An aspartate on a target helix places a negative charge beside a patch of isoleucine and phenylalanine side chains, with two lysines farther along the same helix. This site belongs to deoxycytidylate deaminase from Parashewanella, and a 65-residue minibinder is modelled against it, making contact mainly through its second and third helices. All structures and binding effects described here come from computation, and none has been measured.

Target sequence: MLYSWRKPAFRDTETGVYNHTYFIEAFNREWQKHLSKQQGLALLYLRTNIDEIPNMSPVIKKLSSKLKSRLLRNNDLIARHEKGYFTIGVFNVDDYGMKATIQRVTDAIEEVRLDAHHNYNQRFDCKITAGHCMPSICKQSDGLFIKVKKASEKLANQPKKQLEVIYWD

Starting binder sequence: MTPEQRAARAEMEALMETVIDLARRGLTGSAEFDRARLRFIRLFMGTPGQNDLRDEYLRRLREAH

Here is the predicted structure of the unmutated complex.
Amino acid sequence: MLYSWRKPAFRDTETGVYNHTYFIEAFNREWQKHLSKQQGLALLYLRTNIDEIPNMSPVIKKLSSKLKSRLLRNNDLIARHEKGYFTIGVFNVDDYGMKATIQRVTDAIEEVRLDAHHNYNQRFDCKITAGHCMPSICKQSDGLFIKVKKASEKLANQPKKQLEVIYWD
Amino acid sequence: MTPEQRAARAEMEALMETVIDLARRGLTGSAEFDRARLRFIRLFMGTPGQNDLRDEYLRRLREAH
Repeated sequence: MLYSWRKPAFRDTETGVYNHTYFIEAFNREWQKHLSKQQGLALLYLRTNIDEIPNMSPVIKKLSSKLKSRLLRNNDLIARHEKGYFTIGVFNVDDYGMKATIQRVTDAIEEVRLDAHHNYNQRFDCKITAGHCMPSICKQSDGLFIKVKKASEKLANQPKKQLEVIYWD
Repeated sequence: MTPEQRAARAEMEALMETVIDLARRGLTGSAEFDRARLRFIRLFMGTPGQNDLRDEYLRRLREAH
């Protein structure tokens, strides 16, 4: 099959969500639009324990499916960053819109946690770090990525905490 | 760090200097500025740690504006 078998260069083959490179580029394009329109946006960074799960493919695929079903807007972005990380971009949202998205993602995570336990006898865990920003002249999308990843690394060291929200004003 | 991580760190340091130089010269609308920034973030997201570099990058970028 040589003439039409090419896999999309922008998607993760295991899950079908966007890959890391595409997400960064697409999020930056949305950042520039929101700068010009003075609209808020959010970045969600999901950190899973999937490296600790022996047969992780069913669990990660279920997570991807549940995340897609819970994100209702056509321009929402979902991507997988290597093994056990996902990024979600939501656009033209205020604090209430971001919190509503966090709740839908939390519900998806809980569904996967229960499914992994019941169907595969596996303990699935996923922490959320979310950052909201109103883009401005002195802010670039790279700043939000950096701040959210830094907060995610701090959150990983807090065993009982599952959510961190930051505001880059 | 692995050899790949050391190489990524070195590339991120070079990219940071490029980004900051272009910002100080008022070239934040250039394709070179965008390419360097997005490459830096791609490497950053894929490289564990690097706390000092992250803090320095954000500080210098803010100051260059």

Each step makes one swap in the best design so far and is judged against that design. The first changes binder isoleucine 41 to methionine. The isoleucine, on helix 2, nestles among the target's Ile24, Asp142, Phe145 and Ile146. The swap is predicted to be deleterious, and Ile41 stays. The variant cannot be placed reliably on the target, but a compact, branched side chain plausibly fits this patch better than a long, flexible one.

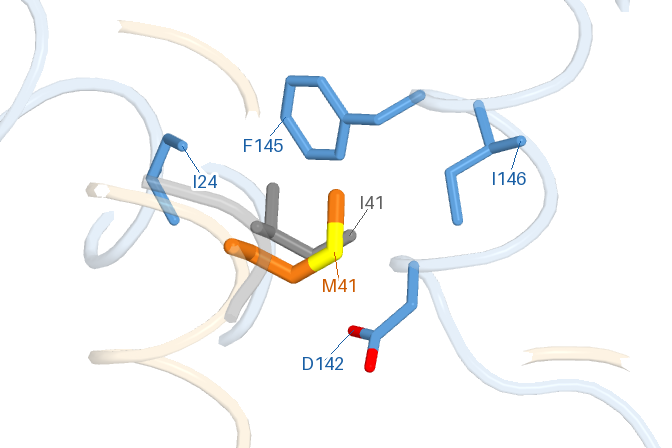
Binder isoleucine 41 (gray) to methionine (orange), with target Ile24, Asp142, Phe145 and Ile146 in blue. The close-ups each come from a single predicted structure, whose polar contacts are dashed; only those that persist from model to model count as bonds in the text.

The next step changes phenylalanine 33 to tyrosine on binder helix 2, where the ring only grazes target Gln140. This swap is predicted to be beneficial and is carried forward. Tyr33 rests against Gln140 and hydrogen-bonds to it, and binder Arg37 gains a hydrogen bond to the same glutamine. The added hydroxyl probably gives the target's amide a polar partner that phenylalanine cannot supply.

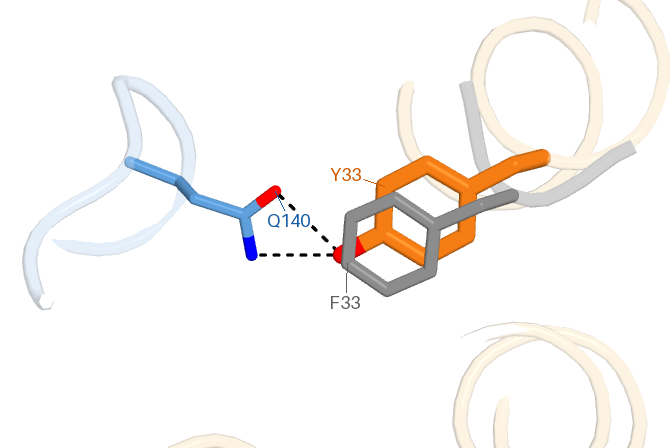
Binder phenylalanine 33 to tyrosine, beside target Gln140.

Binder Leu38, also on helix 2, lies against target Ile24, Glu25 and Asn28. Changing leucine 38 to arginine is predicted to be strongly deleterious, so the leucine remains. No dependable model of the complex emerges. Although Glu25 offers an opposite charge, losing leucine's nonpolar fit against Ile24 may cost more than a charge pair could return.

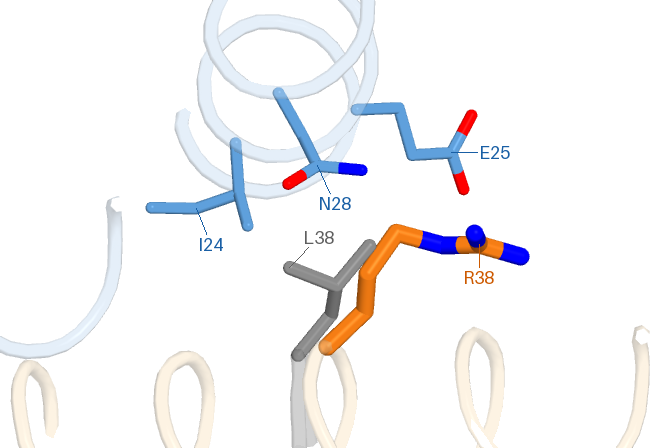
Binder leucine 38 to arginine, with target Ile24, Glu25 and Asn28.

Next door on the binder, a step changes arginine 37 to histidine. The arginine forms a salt bridge with target Asp142 and hydrogen-bonds to Asn28, Gln140 and Ser141. The predicted effect is strongly deleterious, and Arg37 is retained. The variant's placement is uncertain, but histidine, shorter and mostly uncharged, is unlikely to reach all these partners or complement the aspartate.

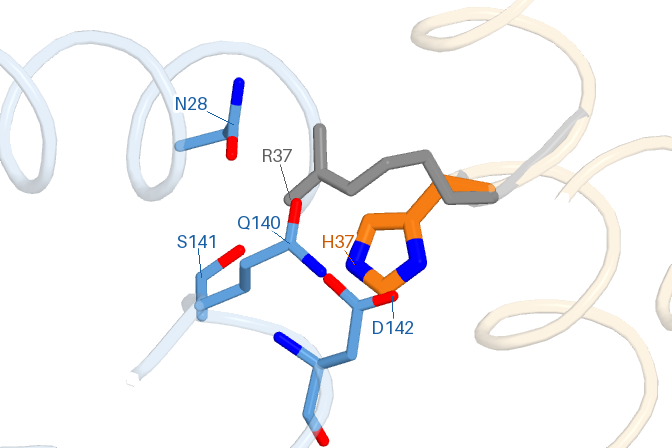
Binder arginine 37 to histidine, overlaid on the earlier design's pose, with target Asn28, Gln140, Ser141 and Asp142.

Binder Tyr33 leans on target Gln140 and shares a hydrogen bond with it. Swapping tyrosine 33 to methionine is predicted to be deleterious, and the tyrosine stays. There is no trustworthy structure from which to read new contacts. Methionine and phenylalanine both lack the hydroxyl and both fare worse than tyrosine, which suggests that the hydrogen bond matters.

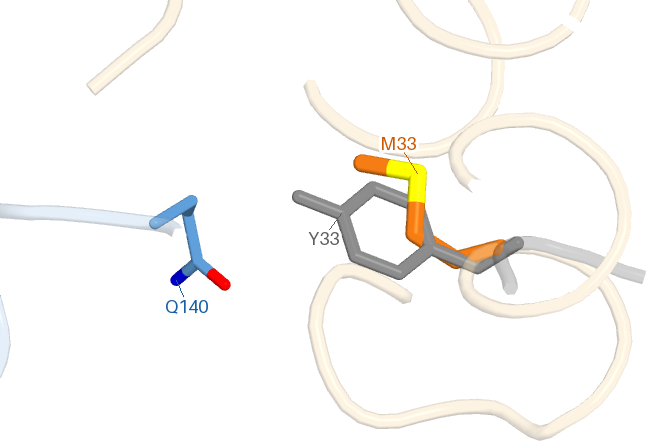
Binder tyrosine 33 to methionine, beside target Gln140.

At the end of binder helix 2, a step changes methionine 45 to tryptophan. The methionine sits among the target's His20, Tyr45, Phe145 and Lys149, with its backbone hydrogen-bonded to His81. The swap is predicted to be deleterious and is set aside. Tryptophan keeps these contacts and adds packing against target His81 and Thr87, but binder Thr47 loses its backbone hydrogen bond to target Lys149. The bulky double ring may fit only by disturbing the adjoining loop.

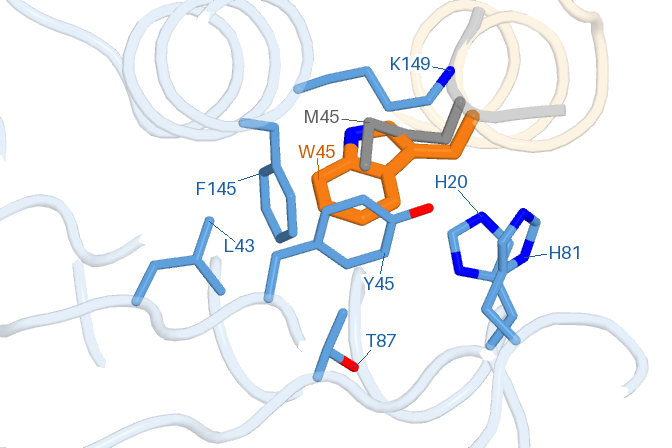
Binder methionine 45 to tryptophan, among target residues including His20, Tyr45, His81, Thr87, Phe145 and Lys149.

On helix 3, binder Tyr57 covers target Asp142 and Ile146 and hydrogen-bonds to the aspartate. For tyrosine 57 to asparagine, the prediction is strongly deleterious, so Tyr57 is kept. The variant has no well-defined position on the target. Asparagine can form hydrogen bonds, but it is probably too short to make this one and has no ring to lay over Ile146.

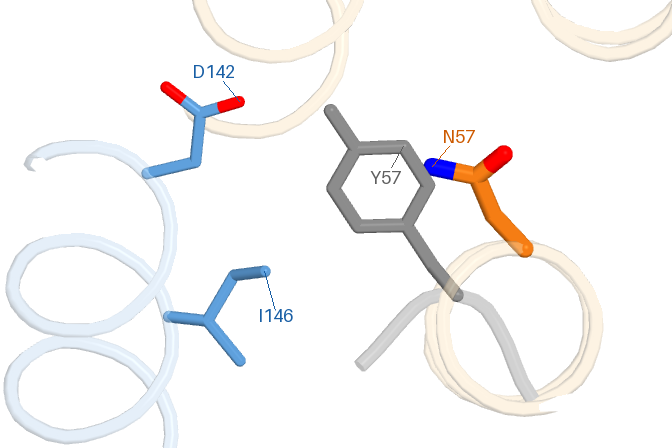
Binder tyrosine 57 to asparagine, with target Asp142 and Ile146.

Back on binder helix 2, a step changes phenylalanine 44 to tyrosine. The phenylalanine touches target Ile146 and Lys149, and its backbone hydrogen-bonds to that lysine. The swap is predicted to be strongly beneficial, and Tyr44 joins Tyr33 in the best design so far. Tyrosine makes the same contacts, while binder Arg37 loses its hydrogen bonds to target Gln140 and Ser141. The contacts therefore do not explain the gain.

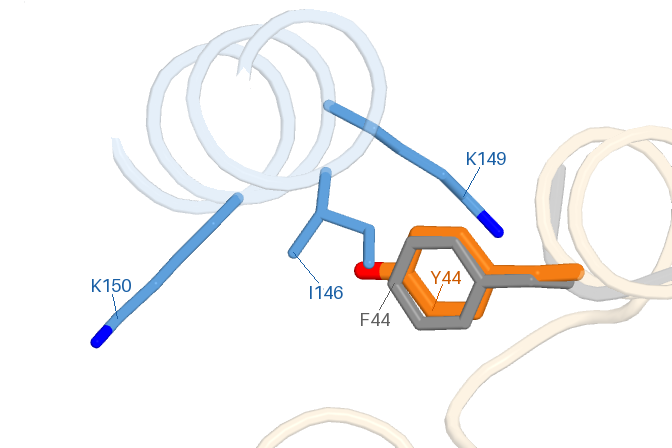
Binder phenylalanine 44 to tyrosine, with target Ile146, Lys149 and Lys150.

In this new background, binder isoleucine 41 to methionine is tried again, with the isoleucine still seated among target Ile24, Asp142, Phe145 and Ile146. Here the swap is predicted to be strongly deleterious, and Ile41 remains. Methionine keeps the other partners but misses Ile24. Binder Arg42 also loses touch with that target residue, and binder Thr47 loses its backbone bond to target Lys149. Although binder Arg37 regains its hydrogen bonds, they apparently cannot offset poorer packing at the centre of the site.

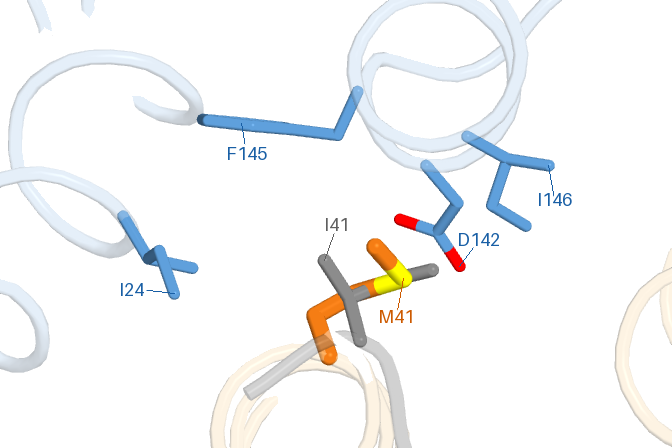
Binder isoleucine 41 to methionine, with target Ile24, Asp142, Phe145 and Ile146.

Another step changes arginine 54 to alanine on binder helix 3. This arginine pairs with target Glu153 in the starting model, but in the best design so far it lies against Ile146 and Lys150, close to the lysine's positive charge. A strongly beneficial effect is predicted, and Ala54 is carried forward. Alanine still touches Ile146, and new hydrogen bonds link binder Arg37 to target Gln140 and the backbones of binder Met45 and Gly49 to target Tyr85 and Lys149, respectively. Arg37 gives up some packing on target Asp142. Relief of charge repulsion is a likely cause of the gain, perhaps helped by reduced crowding.

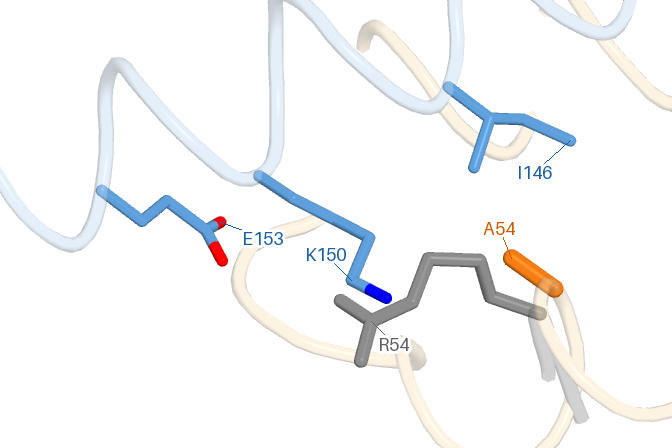
Binder arginine 54 to alanine, with target Ile146, Lys150 and Glu153.

Binder Arg42, on helix 2, stretches along target His20, Thr21 and Ile24, with a hydrogen bond from its backbone to His20. Changing arginine 42 to tyrosine is predicted to be neutral, so the design is unchanged. The ring touches His20 and Ile24, without the Thr21 contact or the backbone bond. It may substitute adequately for the nonpolar stem of arginine.

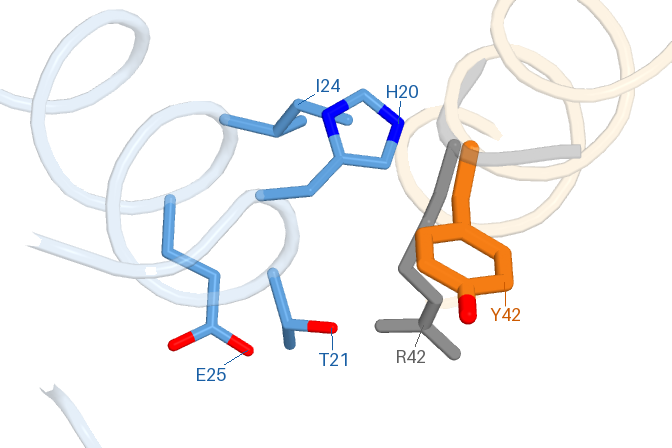
Binder arginine 42 to tyrosine, with target His20, Thr21, Ile24 and Glu25.

At the binder's C terminus, a step changes histidine 65 to alanine. The histidine merely brushes target Gln140. The prediction is neutral, and His65 stays. Alanine makes no lasting contact with the target, consistent with a chain end that contributes little to the interface.

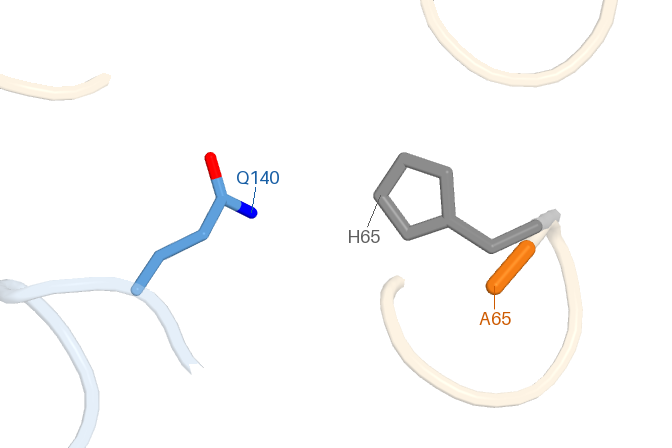
Binder histidine 65 to alanine, with target Gln140.

The following step changes binder methionine 45 to tyrosine. Methionine still contacts the target's His20, Tyr45, Phe145 and Lys149, and its backbone now bonds to Tyr85. This swap is predicted to be neutral and is not adopted. The new ring keeps the packing partners, adds target His81 and hydrogen-bonds to the backbone of Phe145, while the residue's own backbone bond moves to His81. Losses elsewhere, including the bond from binder Tyr44 to target Lys149, may cancel these gains.

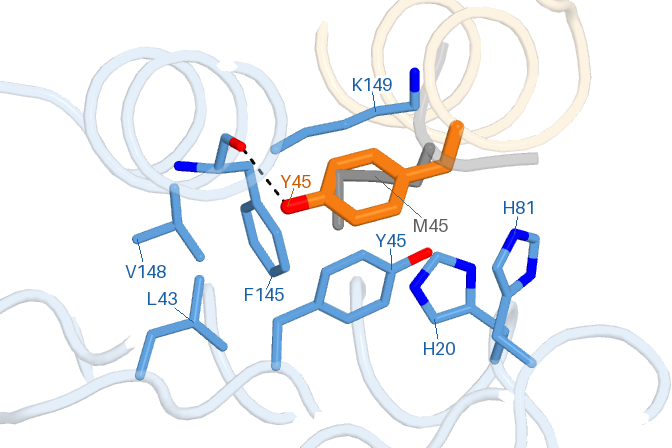
Binder methionine 45 to tyrosine, among target residues including His20, Tyr45, His81, Phe145 and Lys149.

Swapping binder arginine 42 to aspartate reverses the charge of the side chain lying along target His20, Thr21 and Ile24. The predicted effect is neutral, and Arg42 remains. Aspartate hydrogen-bonds to His20 and Thr21 and touches Thr21 and Ile24. A positive charge thus seems unnecessary here, and a short polar residue can find partners of its own.

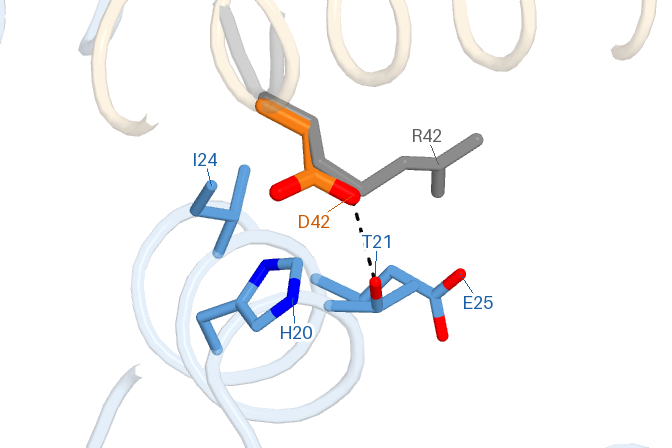
Binder arginine 42 to aspartate, with target His20, Thr21, Ile24 and Glu25.

Binder Tyr44 rests on target Ile146 and Lys149, with its backbone bonded to the lysine. Changing tyrosine 44 to glutamate is predicted to be deleterious, so the tyrosine is kept. Glutamate preserves these contacts and adds a salt bridge to Lys149, but binder Gly49 loses its backbone hydrogen bonds to target Lys149 and Glu153. The new charge pair may come at the expense of the loop's hold on the target.

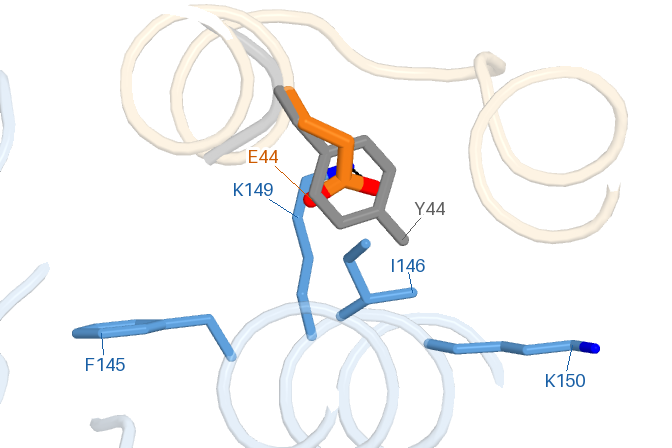
Binder tyrosine 44 to glutamate, with target Phe145, Ile146, Lys149 and Lys150.

A further step changes binder arginine 42 to glutamine, removing the charge beside target His20, Thr21 and Ile24. It is predicted to be neutral, leaving arginine in place. Glutamine keeps the backbone bond to His20, touches Thr21 and Ile24, and hydrogen-bonds to the backbone of Thr21, while binder Met45 gains contact with target Ile24. Every residue tried at position 42 reaches Ile24, which may be why such different side chains fare alike.

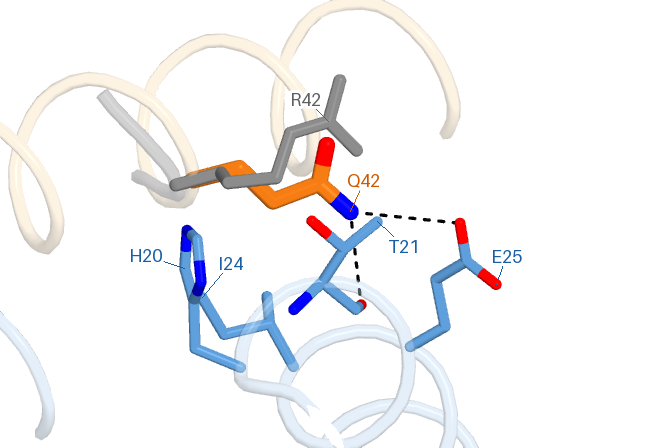
Binder arginine 42 to glutamine, with target His20, Thr21, Ile24 and Glu25.

On helix 3, binder Ala54 touches target Ile146. For alanine 54 to serine, the prediction is neutral, and alanine stays. Serine makes the same contact and adds no hydrogen bond to the target. Both residues are small and uncharged, which probably suits the space beside target Lys150.

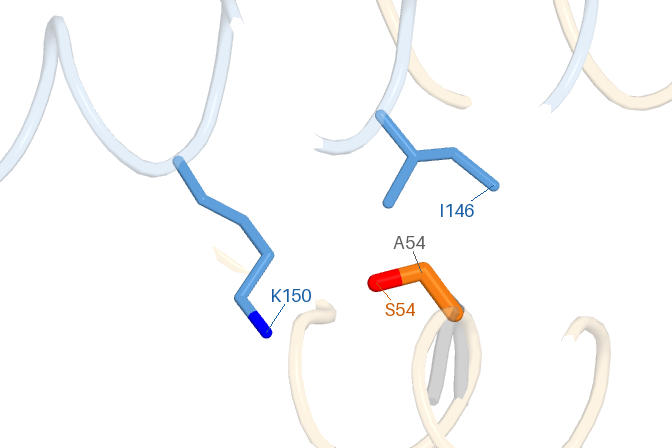
Binder alanine 54 to serine, with target Ile146 and Lys150.

Binder Arg37 now hydrogen-bonds to target Asn28 and Gln140 and keeps its salt bridge to Asp142. Swapping arginine 37 to threonine is predicted to be strongly deleterious, and the arginine is retained. Threonine scarcely reaches Asp142. Binder Tyr33 also loses its hydrogen bond to target Gln140, binder Leu38 its contact with target Glu25, and binder Gly49 its bond to target Lys149. As with histidine, the likely cause is loss of reach and charge, with effects that spread across the interface.

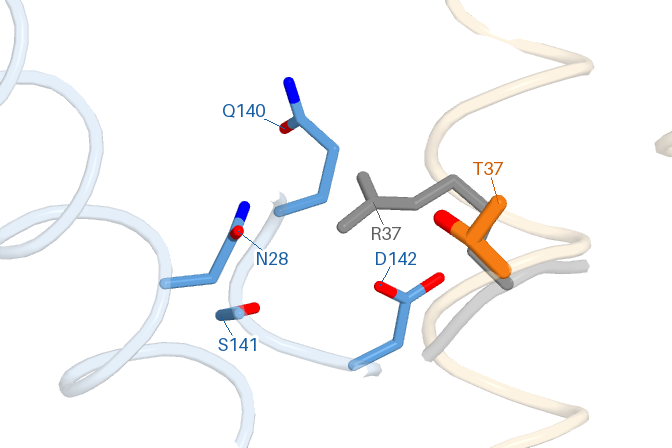
Binder arginine 37 to threonine, with target Asn28, Gln140, Ser141 and Asp142.

The best design overall carries phenylalanine 33 to tyrosine, phenylalanine 44 to tyrosine and arginine 54 to alanine. Together these swaps are predicted to be strongly beneficial relative to the start, and the interface is modelled with confidence.

Final binder sequence: MTPEQRAARAEMEALMETVIDLARRGLTGSAEYDRARLRFIRLYMGTPGQNDLADEYLRRLREAH

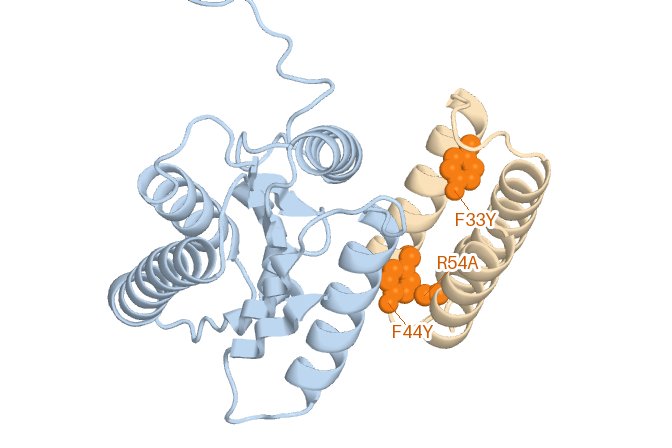
The final complex, with the target in pale blue, the binder in pale orange and the side chains that differ from the start as orange spheres.

For this target, the predictions favor a binder that satisfies Asp142 while covering the nonpolar patch beside it. Binder Arg37 supplies a long, positively charged partner for the aspartate, and binder Tyr57 supplies a hydrogen bond along with a ring over target Ile146. Branched nonpolar residues, Ile41 and Leu38 on the binder, suit the surface around target Ile24. Tyrosine is favored at binder position 33, where it hydrogen-bonds to target Gln140, and at position 44, where its advantage over phenylalanine is unexplained. Position 54 does best with a small, uncharged side chain. Position 45 accepts methionine or tyrosine, position 42 tolerates varied chemistry, and position 65 appears to matter little.

The predictions disfavor shortening binder residues 37 or 57, placing methionine at 33 or 41, and putting arginine at 38 or at 54, beside target Lys150. They also disfavor tryptophan at 45 and glutamate at 44, each of which adds a local interaction while the binder's neighbouring loop loses backbone hydrogen bonding to target Lys149.